Side-chain swaps in a minibinder against ribulose-phosphate 3-epimerase

This site on a Lachnospiraceae ribulose-phosphate 3-epimerase poses a mixed chemical problem. Its strands offer backbone hydrogen bonds, while its helices and loops set greasy side chains beside charged ones, so a binder must cover nonpolar surface without stranding polar groups. All structures and outcomes here are computed predictions, and none comes from an assay.

Target sequence: NGIKMLHVDILDGHFSPSMPLGLDTVRQLRAKTDLFFDCHVMVTEQDFFVDELLDIGVDQIVFHGETQPHIDGMINRIHAKGVKAGVALKPSTPLTEVEYVLEKCDTVLLMLINPGYAFVKGEKQVTYVDRKIRELRKMINDRGLDTKIEVDGRISPLNIETYGKEDVDIFVTGSTCIDRNNMEESLKKLNELRASVIG

Starting 88-residue binder: MSELEKLTINELRRRIDEVAAALEPFGLDPNVFKAIETKDGGVNLAISLKTGPKDESEFTPEQREERARLQAALADLIVALIKAEPEQ

In silico complex, binder last:
């Protein structure tokens, strides 16, 4: 098969100090596949979920910088387990949030819509998407880093065409690109688009 | 071999949606999306797993067993979707 990566969003709509049902699913999937697990943690109890994901044996953990008082320390903790570490930023969070840790980041994930209910009808990408993506690429390139840029939130075919060749490494696509009632045709179109962008 | 491996991507998605709906009372609402790498690499999947606190004391043994069965079914369906190839 052609699939090499599983992107997992972990969202917490409530307090969750106990084992949530979603982590049990990730554990079962880890047991059944050797794919690269890229986990985006959007929870109030970051330390708990990060520790659980490390125990499951995922391959990358991307945590939000805005709610982590010790960004550098969390990156070190993830790396100590041989797992890749990334920092996710909400739309309005400035790139200076990762200024000093960028070289330690395997990935920076930019959310292009406000977090929470990413499929909320009517929610649009923020107006400064282009500026933020290009500024991050410039920061990475100016420092000679291999940090990847990942984007999530209402990703469109136009986004992939615009940013896919030189700016963004990973697009997390959802309902904007995938018709739930005709997923097979949607996936075919995405493959054709990827091929045309990457060559 | 696996019956799930014979299903189309659209059939697998519909079954995932059915299992997700059945899991909602237990606090799980998976969404399945596709992540696309723009470098040389494969097509990737994105799964959003909504988590929430659950007081298992509120569930009967039958409900706990059903939840476990549904979670196992969901995992099998996702693996089958991962293995499915879009038609060229």
């Amino acid at each position: 098969n052609g699939i090499k990566m599983l992107h997992v969003d972990i969202l917490d709509g409530h307090f969750s100090p106990s084992m949530p049902l979603g982590l049990d699913t990730v554990r079962q999937l880890r047991a059944k596949t050797d794919l690269f697990f890229d986990c985006h943690v959007m929870v109030t109890e970051q330390d708990f979920f990060v520790d659980e994901l490390l125990d499951i044996g995922v391959d990358q953990i991307v945590f939000h910088g805005e709610t982590q008082p010790h960004i550098d320390g969390m990156i070190n903790r993830i790396h100590a387990k041989g797992v890749k570490a990334g920092v996710a930023l909400k739309p309005s969070t400035p790139l200076t949030e990762v200024e000093y840790v960028l070289e330690k980041c395997d990935t920076v994930l930019l959310m292009l819509i406000n977090p929470g209910y990413a499929f909320v009808k009517g929610e649009k990408q923020v107006t400064y998407v282009d500026r933020k993506i290009r500024e991050l690429r410039k920061m990475i390139n100016d420092r000679g880093l291999d940090t990847k840029i990942e984007v999530d939130g209402r990703i469109s075919p136009l986004n992939i065409e615009t940013y896919g060749k030189e700016d963004v490494d990973i697009f997390v696509t959802g309902s904007t690109c995938i018709d739930r009632n005709n997923m097979e045709e949607s996936l075919k179109k995405l493959n054709e688009l990827r091929a045309s962008v990457i060559g | 071999m696996s019956e799930l491996e014979k299903l189309t991507i659209n059939e697998l998605r519909r079954r995932i949606d059915e299992v997700a709906a059945a899991l909602e009372p237990f606090g799980l609402d998976p969404n399945v999306f596709k992540a696309i790498e723009t470098k040389d690499g494969g097509v990737n999947l994105a799964i959003s797993l909504k988590t929430g606190p659950k007081d298992e004391s509120e569930f009967t043994p039958e409900q706990r067993e059903e939840r476990a069965r549904l979670q196992a079914a969901l995992a099998d369906l996702i693996v089958a979707l991962i293995k499915a190839e879009p038609e060229q």

Every swap is in the binder, and target residues are marked as such. Each variant is built on and compared with the best design so far, initially the starting one.

Leu74Arg with Ile78Val is predicted to be tolerated, without gain. On the binder's third helix, Arg74 hydrogen-bonds to target Thr25, which leucine only grazes, and the smaller Val78 still meets target Leu29. Neither is kept.

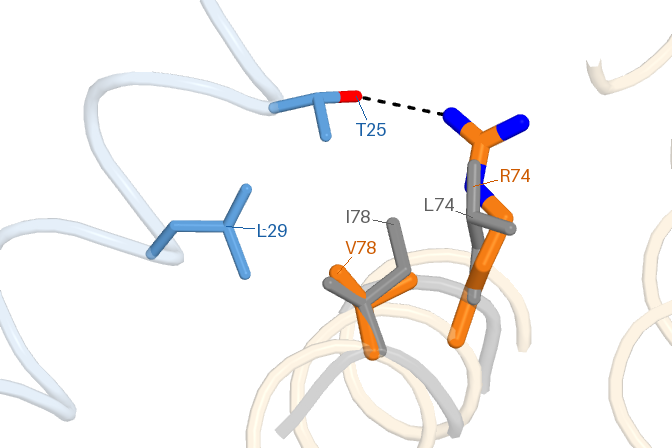
Ile78Val and Leu74Arg near target Thr25 and Leu29, with old side chains gray, new ones orange and target residues blue. In every panel, a dashed line is a polar contact in that particular model; the text goes by what most predictions agree on, which may be fewer bonds.

Arg13Trp with Lys83Asn leaves predicted binding about level and is set aside. In the second helix, tryptophan removes a positive charge beside target Arg180 and retains target Met183, but gives up packing against Arg180, so the effects may cancel. Binder position 83 stays peripheral.

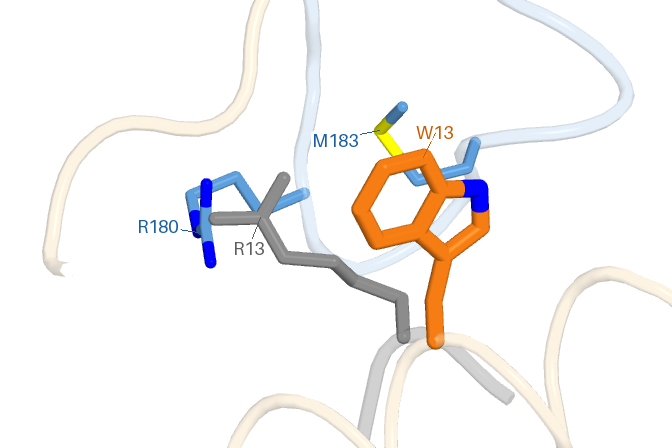
Arg13Trp beside target Arg180 and Met183.

Arg13Lys with Leu45Gln is also predicted to be neutral and is not kept. Lys13 has no steady partner. In the third strand, Gln45 loses leucine's backbone pairing with target Met5 and His7 and reaches target Met183 and Leu187 as the binder shifts, perhaps compensating.

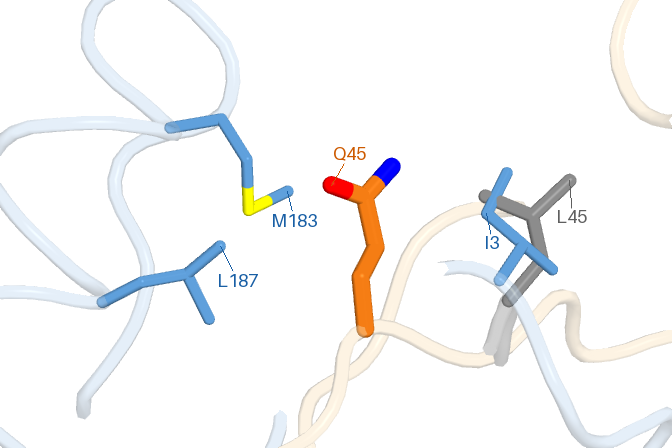
Leu45Gln with target Ile3, Met183 and Leu187, the old binder overlaid on the new pose.

Lys50Tyr with Ala75Met is predicted to diminish binding. Tyr50 rests against target Leu11, and Met75 trades target Gln28 for Thr25 and Leu29. The backbone bond from binder Leu45 to target His7 disappears, suggesting that the added bulk disturbs strand pairing.

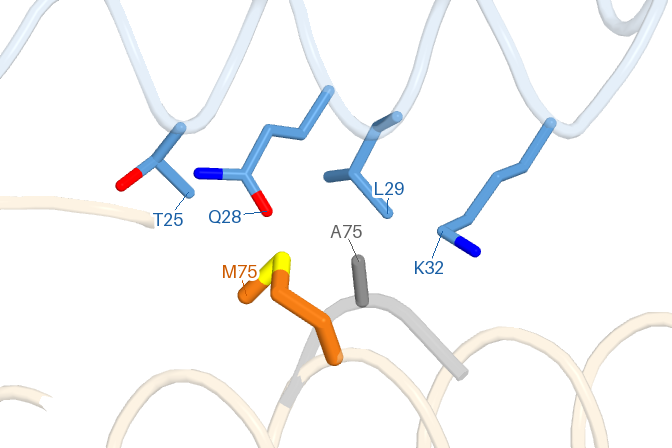
Ala75Met among target Thr25, Gln28, Leu29 and Lys32.

Arg13Asn with Ile36Gln is predicted to be damaging. Asn13 bonds to the backbone of target Arg180, and Gln36, replacing a loosely engaged second-strand isoleucine, bonds to target His7, Asp38 and Glu150. Binder Ser48 loses its bond to target Asp9, and the new bonds may not repay the cost of shedding water.

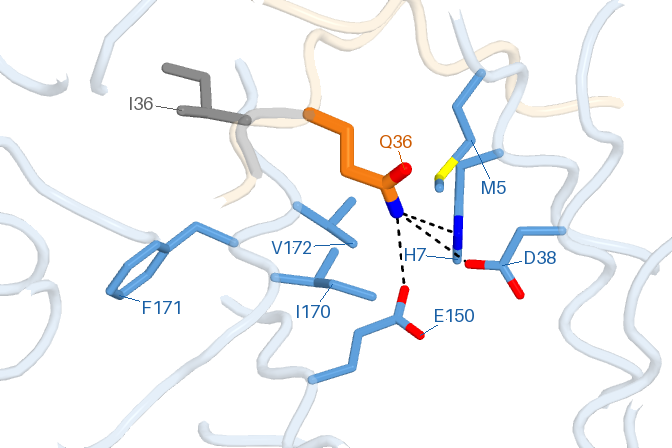
Ile36Gln with target His7, Asp38, Glu150, Ile170 and Val172.

Lys54Met with Arg67Leu makes little predicted difference. Loop residue Met54 gains contact with target Leu21, which helix position 67 touches as either arginine or leucine. Extra nonpolar cover here brings no evident benefit, and both swaps are dropped.

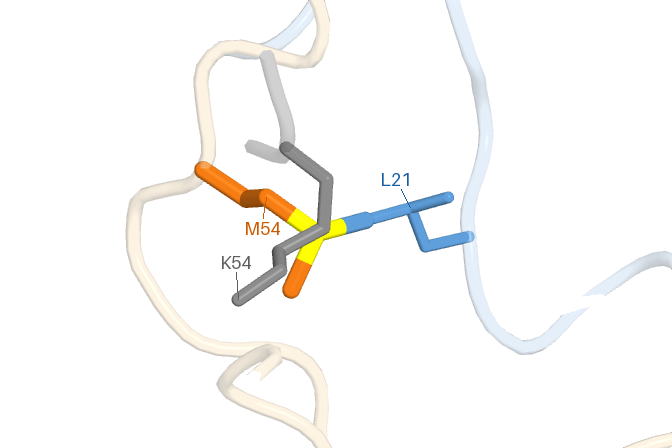
Lys54Met beside target Leu21.

Phe33Gly alone is predicted to boost binding and gives the new best design so far. Neither residue in this binder loop does more than brush the target near its Ile178. Elsewhere, binder Glu37 gains a salt bridge to target Arg194, and binder Thr51 a backbone bond to target Gly13. Glycine's small size and flexibility may let the strands settle.

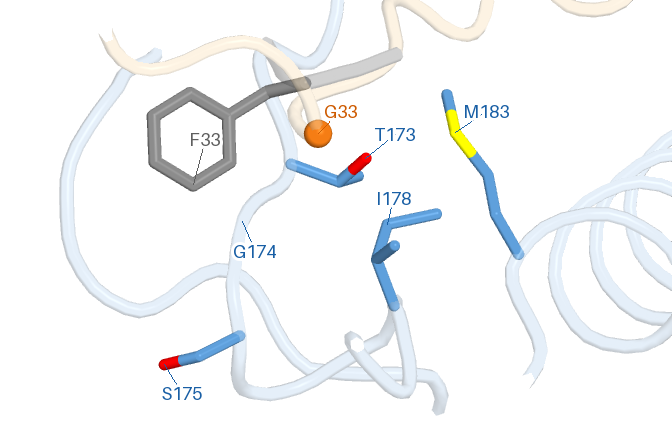
Phe33Gly near target Thr173, Gly174, Ser175, Ile178 and Met183.

Gln71Lys with Asp76Asn is predicted to be severely damaging. In the third helix, position 71 exchanges a hydrogen bond to the backbone of target Leu21 for a salt bridge with target Asp24, while position 76's salt bridge to target Lys32 becomes a hydrogen bond. The binder shifts, and either swap could be responsible.

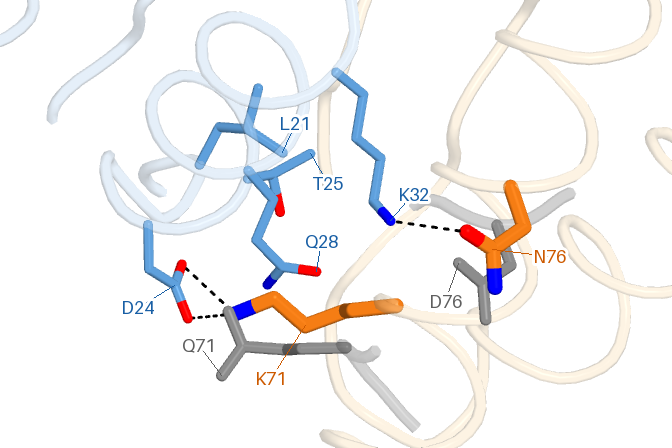
Gln71Lys and Asp76Asn with target Leu21, Asp24 and Lys32.

Ile36Lys with Thr51Asp is predicted to be advantageous, and both are carried forward. Lys36 loses isoleucine's contacts with target Met5, His7 and Val172. Third-strand Asp51 preserves the backbone pairing and bonds to the backbone of target Leu21 as well as Gly22. A carboxylate suits backbone amide groups, which may explain the gain, though neither swap is tested alone.

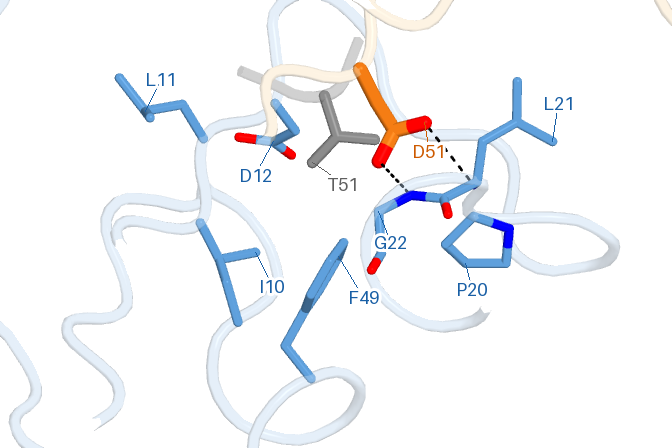
Thr51Asp among target Leu11, Asp12, Pro20, Leu21 and Gly22.

Glu37Val with Asp51Asn is predicted to be tolerated but is not adopted. Second-strand Val37 gives up the salt bridge to target Arg194, pairing with the backbone of target Phe171 and touching target Leu190. Asn51 keeps the bonds to target Leu21 and Gly22, so these apparently need no charge.

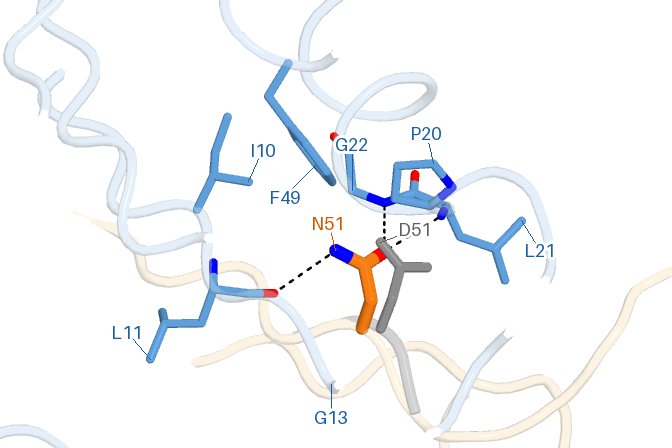
Asp51Asn with target Leu11, Gly13, Leu21 and Gly22.

Predicted binding falls steeply for Ile47Met with Gln71Lys. Beforehand, strand residue Ile47 lies against target Leu6 and Val8, and Gln71 bonds to target Leu21 and Asp24. The variant cannot be placed reliably, so no new contacts explain the loss, although Lys71 also features in an earlier large drop.

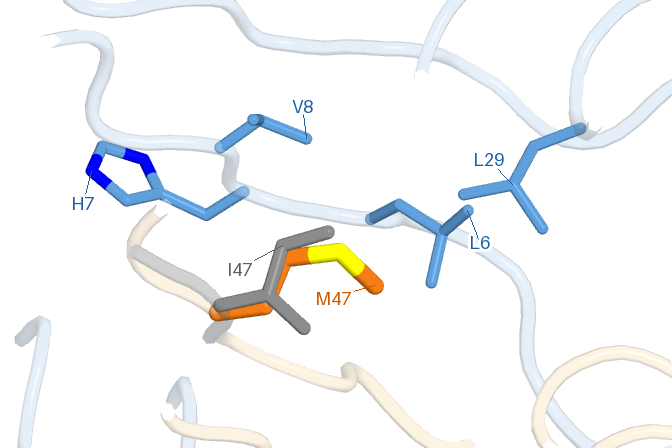
Ile47Met with target Leu6, His7, Val8 and Leu29.

Gln71Leu by itself is predicted to diminish binding greatly. Leucine cannot make glutamine's hydrogen bonds to target Leu21 and Asp24, and hardly engages them. The binder moves, and its Val79 and Ile82 lose target Lys32 and Ile3 respectively. A bulky nonpolar group seems to unseat the helix here.

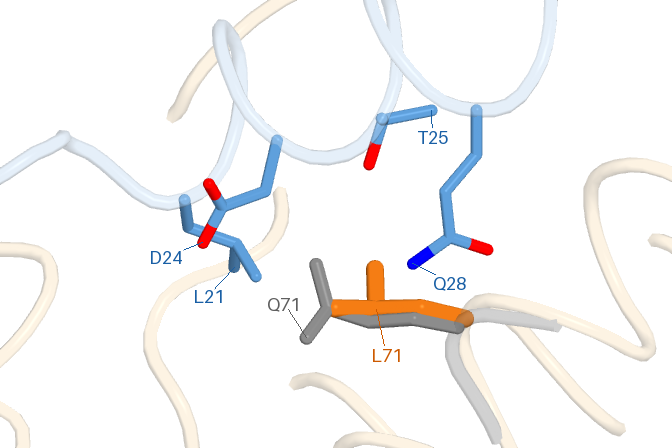
Gln71Leu near target Leu21, Asp24, Thr25 and Gln28, the old binder overlaid on the new pose.

Glu37Leu with Ala75Val is predicted to boost binding, and both join the best design so far. Leu37 replaces the salt bridge with backbone pairing to target Phe171 and lies against target Leu190 and Arg194. Val75 extends alanine's contact with target Gln28 to Leu29 and Lys32. Closer nonpolar packing at either position could account for the gain.

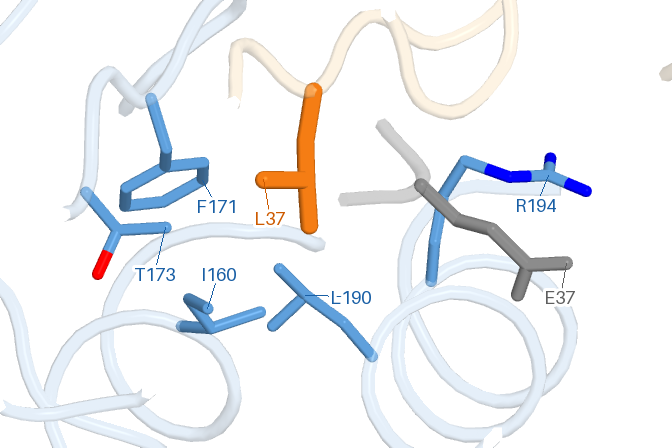
Glu37Leu with target Phe171, Leu190 and Arg194, the old binder overlaid on the new pose.

Gln71Ala with Leu81Met is predicted to be tolerated and is not retained. Ala71 forfeits glutamine's hydrogen bonds, while Met81, on the same helix, firms up a marginal contact with target Met183. Methionine may compensate, or alanine may simply fit where leucine and lysine do not.

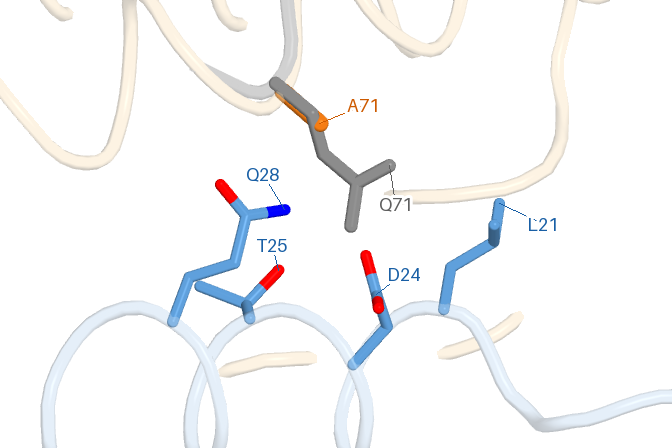
Gln71Ala near target Leu21, Asp24, Thr25 and Gln28.

For Ile9Ser with Ile82Glu, the predicted effect is damaging. Second-helix Ser9 bonds to target Glu184 but loses target Met183, and binder Asn10 loses its bonds to target Asn182 and Met183. Glu82 bonds to target Thr33 but brings charge beside target Leu35. Both patches probably prefer isoleucine's nonpolar surface.

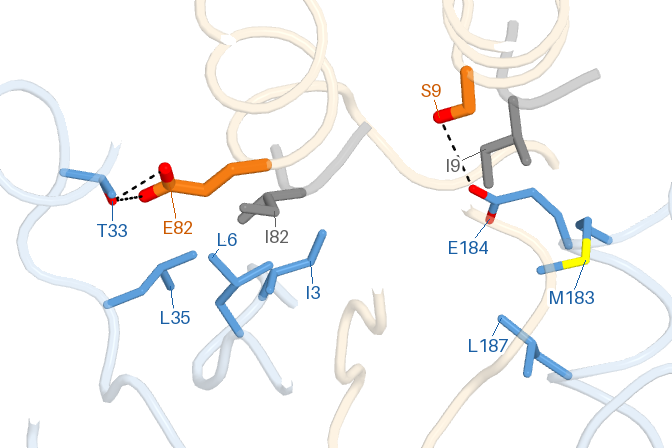
Ile82Glu and Ile9Ser with target Thr33, Leu35, Met183 and Glu184.

Leu45Phe with Asp51Thr is predicted to diminish binding. Phe45 leaves target Leu6 for target Ile3, Met183 and Leu187. Thr51 still bonds to target Leu21 and Gly22 but no longer packs against Leu21. The contacts do not single out a cause.

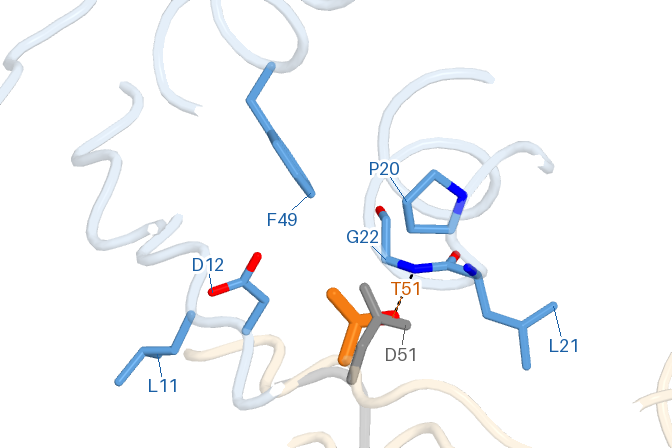
Asp51Thr among target Leu11, Asp12, Pro20, Leu21 and Gly22.

Lys50Trp with Asp51Leu is likewise predicted to be damaging. Trp50 touches target Leu11 as lysine does, whereas Leu51 meets target Gly22 and Phe49 without aspartate's bonds to the backbone of target Leu21 and Gly22. That loss is a plausible cause, though an aromatic residue at binder position 50 may also cost something.

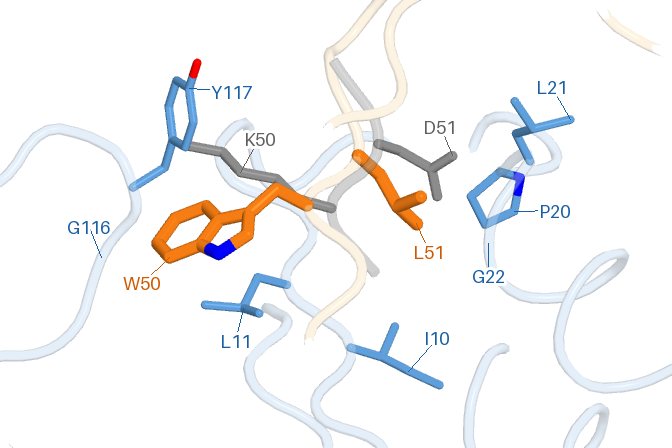
Asp51Leu and Lys50Trp with target Leu11, Pro20, Leu21 and Gly22.

Gly33Val with Leu49Gln is predicted to diminish binding sharply. Val33 reaches target Met183 but probably stiffens the loop. Third-strand Gln49 loses leucine's packing against target Val8 and its backbone bond to target Leu11, suggesting that a polar amide fits this spot poorly. The two effects cannot be separated.

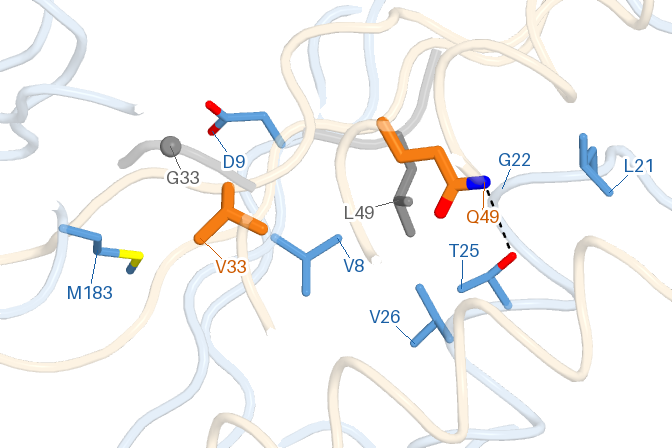
Leu49Gln and Gly33Val with target Val8, Gly22, Thr25 and Met183.

The best design overall carries Phe33Gly, Ile36Lys, Glu37Leu, Thr51Asp and Ala75Val. It is predicted to bind far better than the start, with a confidently modelled interface. In that model, binder Lys36, initially without a partner, forms salt bridges with target Asp38 and Glu150.

Final sequence: MSELEKLTINELRRRIDEVAAALEPFGLDPNVGKAKLTKDGGVNLAISLKDGPKDESEFTPEQREERARLQAALVDLIVALIKAEPEQ

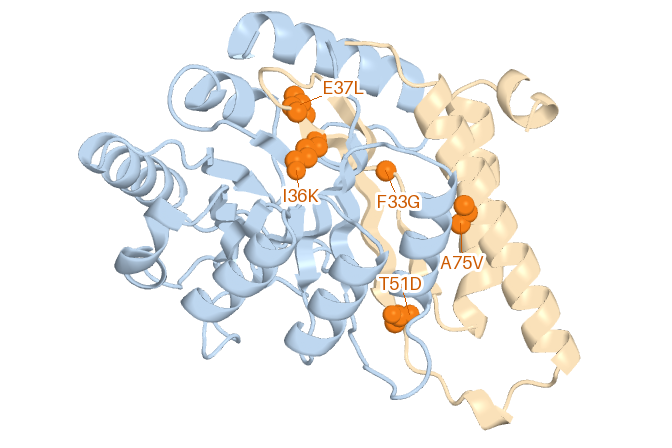
The whole final complex, with the target pale blue, the binder pale orange and side chains that differ from the start as orange spheres.

The predictions favor a binder that pairs backbones along two target stretches: binder residues 45 to 51 with target His7 to Leu11, and binder Ala35 and Leu37 with target Thr173 and Phe171. They favor aliphatic side chains at binder positions 9, 37, 45, 47, 49 and 82, a compact valine at 75 and glycine at 33. Polar groups fare best with matched partners: aspartate or perhaps asparagine at 51 for the backbone of target Leu21 and Gly22, glutamine at 71 for target Leu21 and Asp24, aspartate at 76 for target Lys32, and lysine at 36 for the target's acidic pair.

The clearest thing to avoid is leucine at binder position 71. On evidence from paired swaps only, the predictions also disfavor lysine at 71, glutamine at 49, leucine at 51, aromatics at 45 or 50, methionine at 47 or 75, valine at 33 and polar replacements at 9 or 82. Added contacts alone do not ensure better predicted binding, especially when existing strand pairing is lost.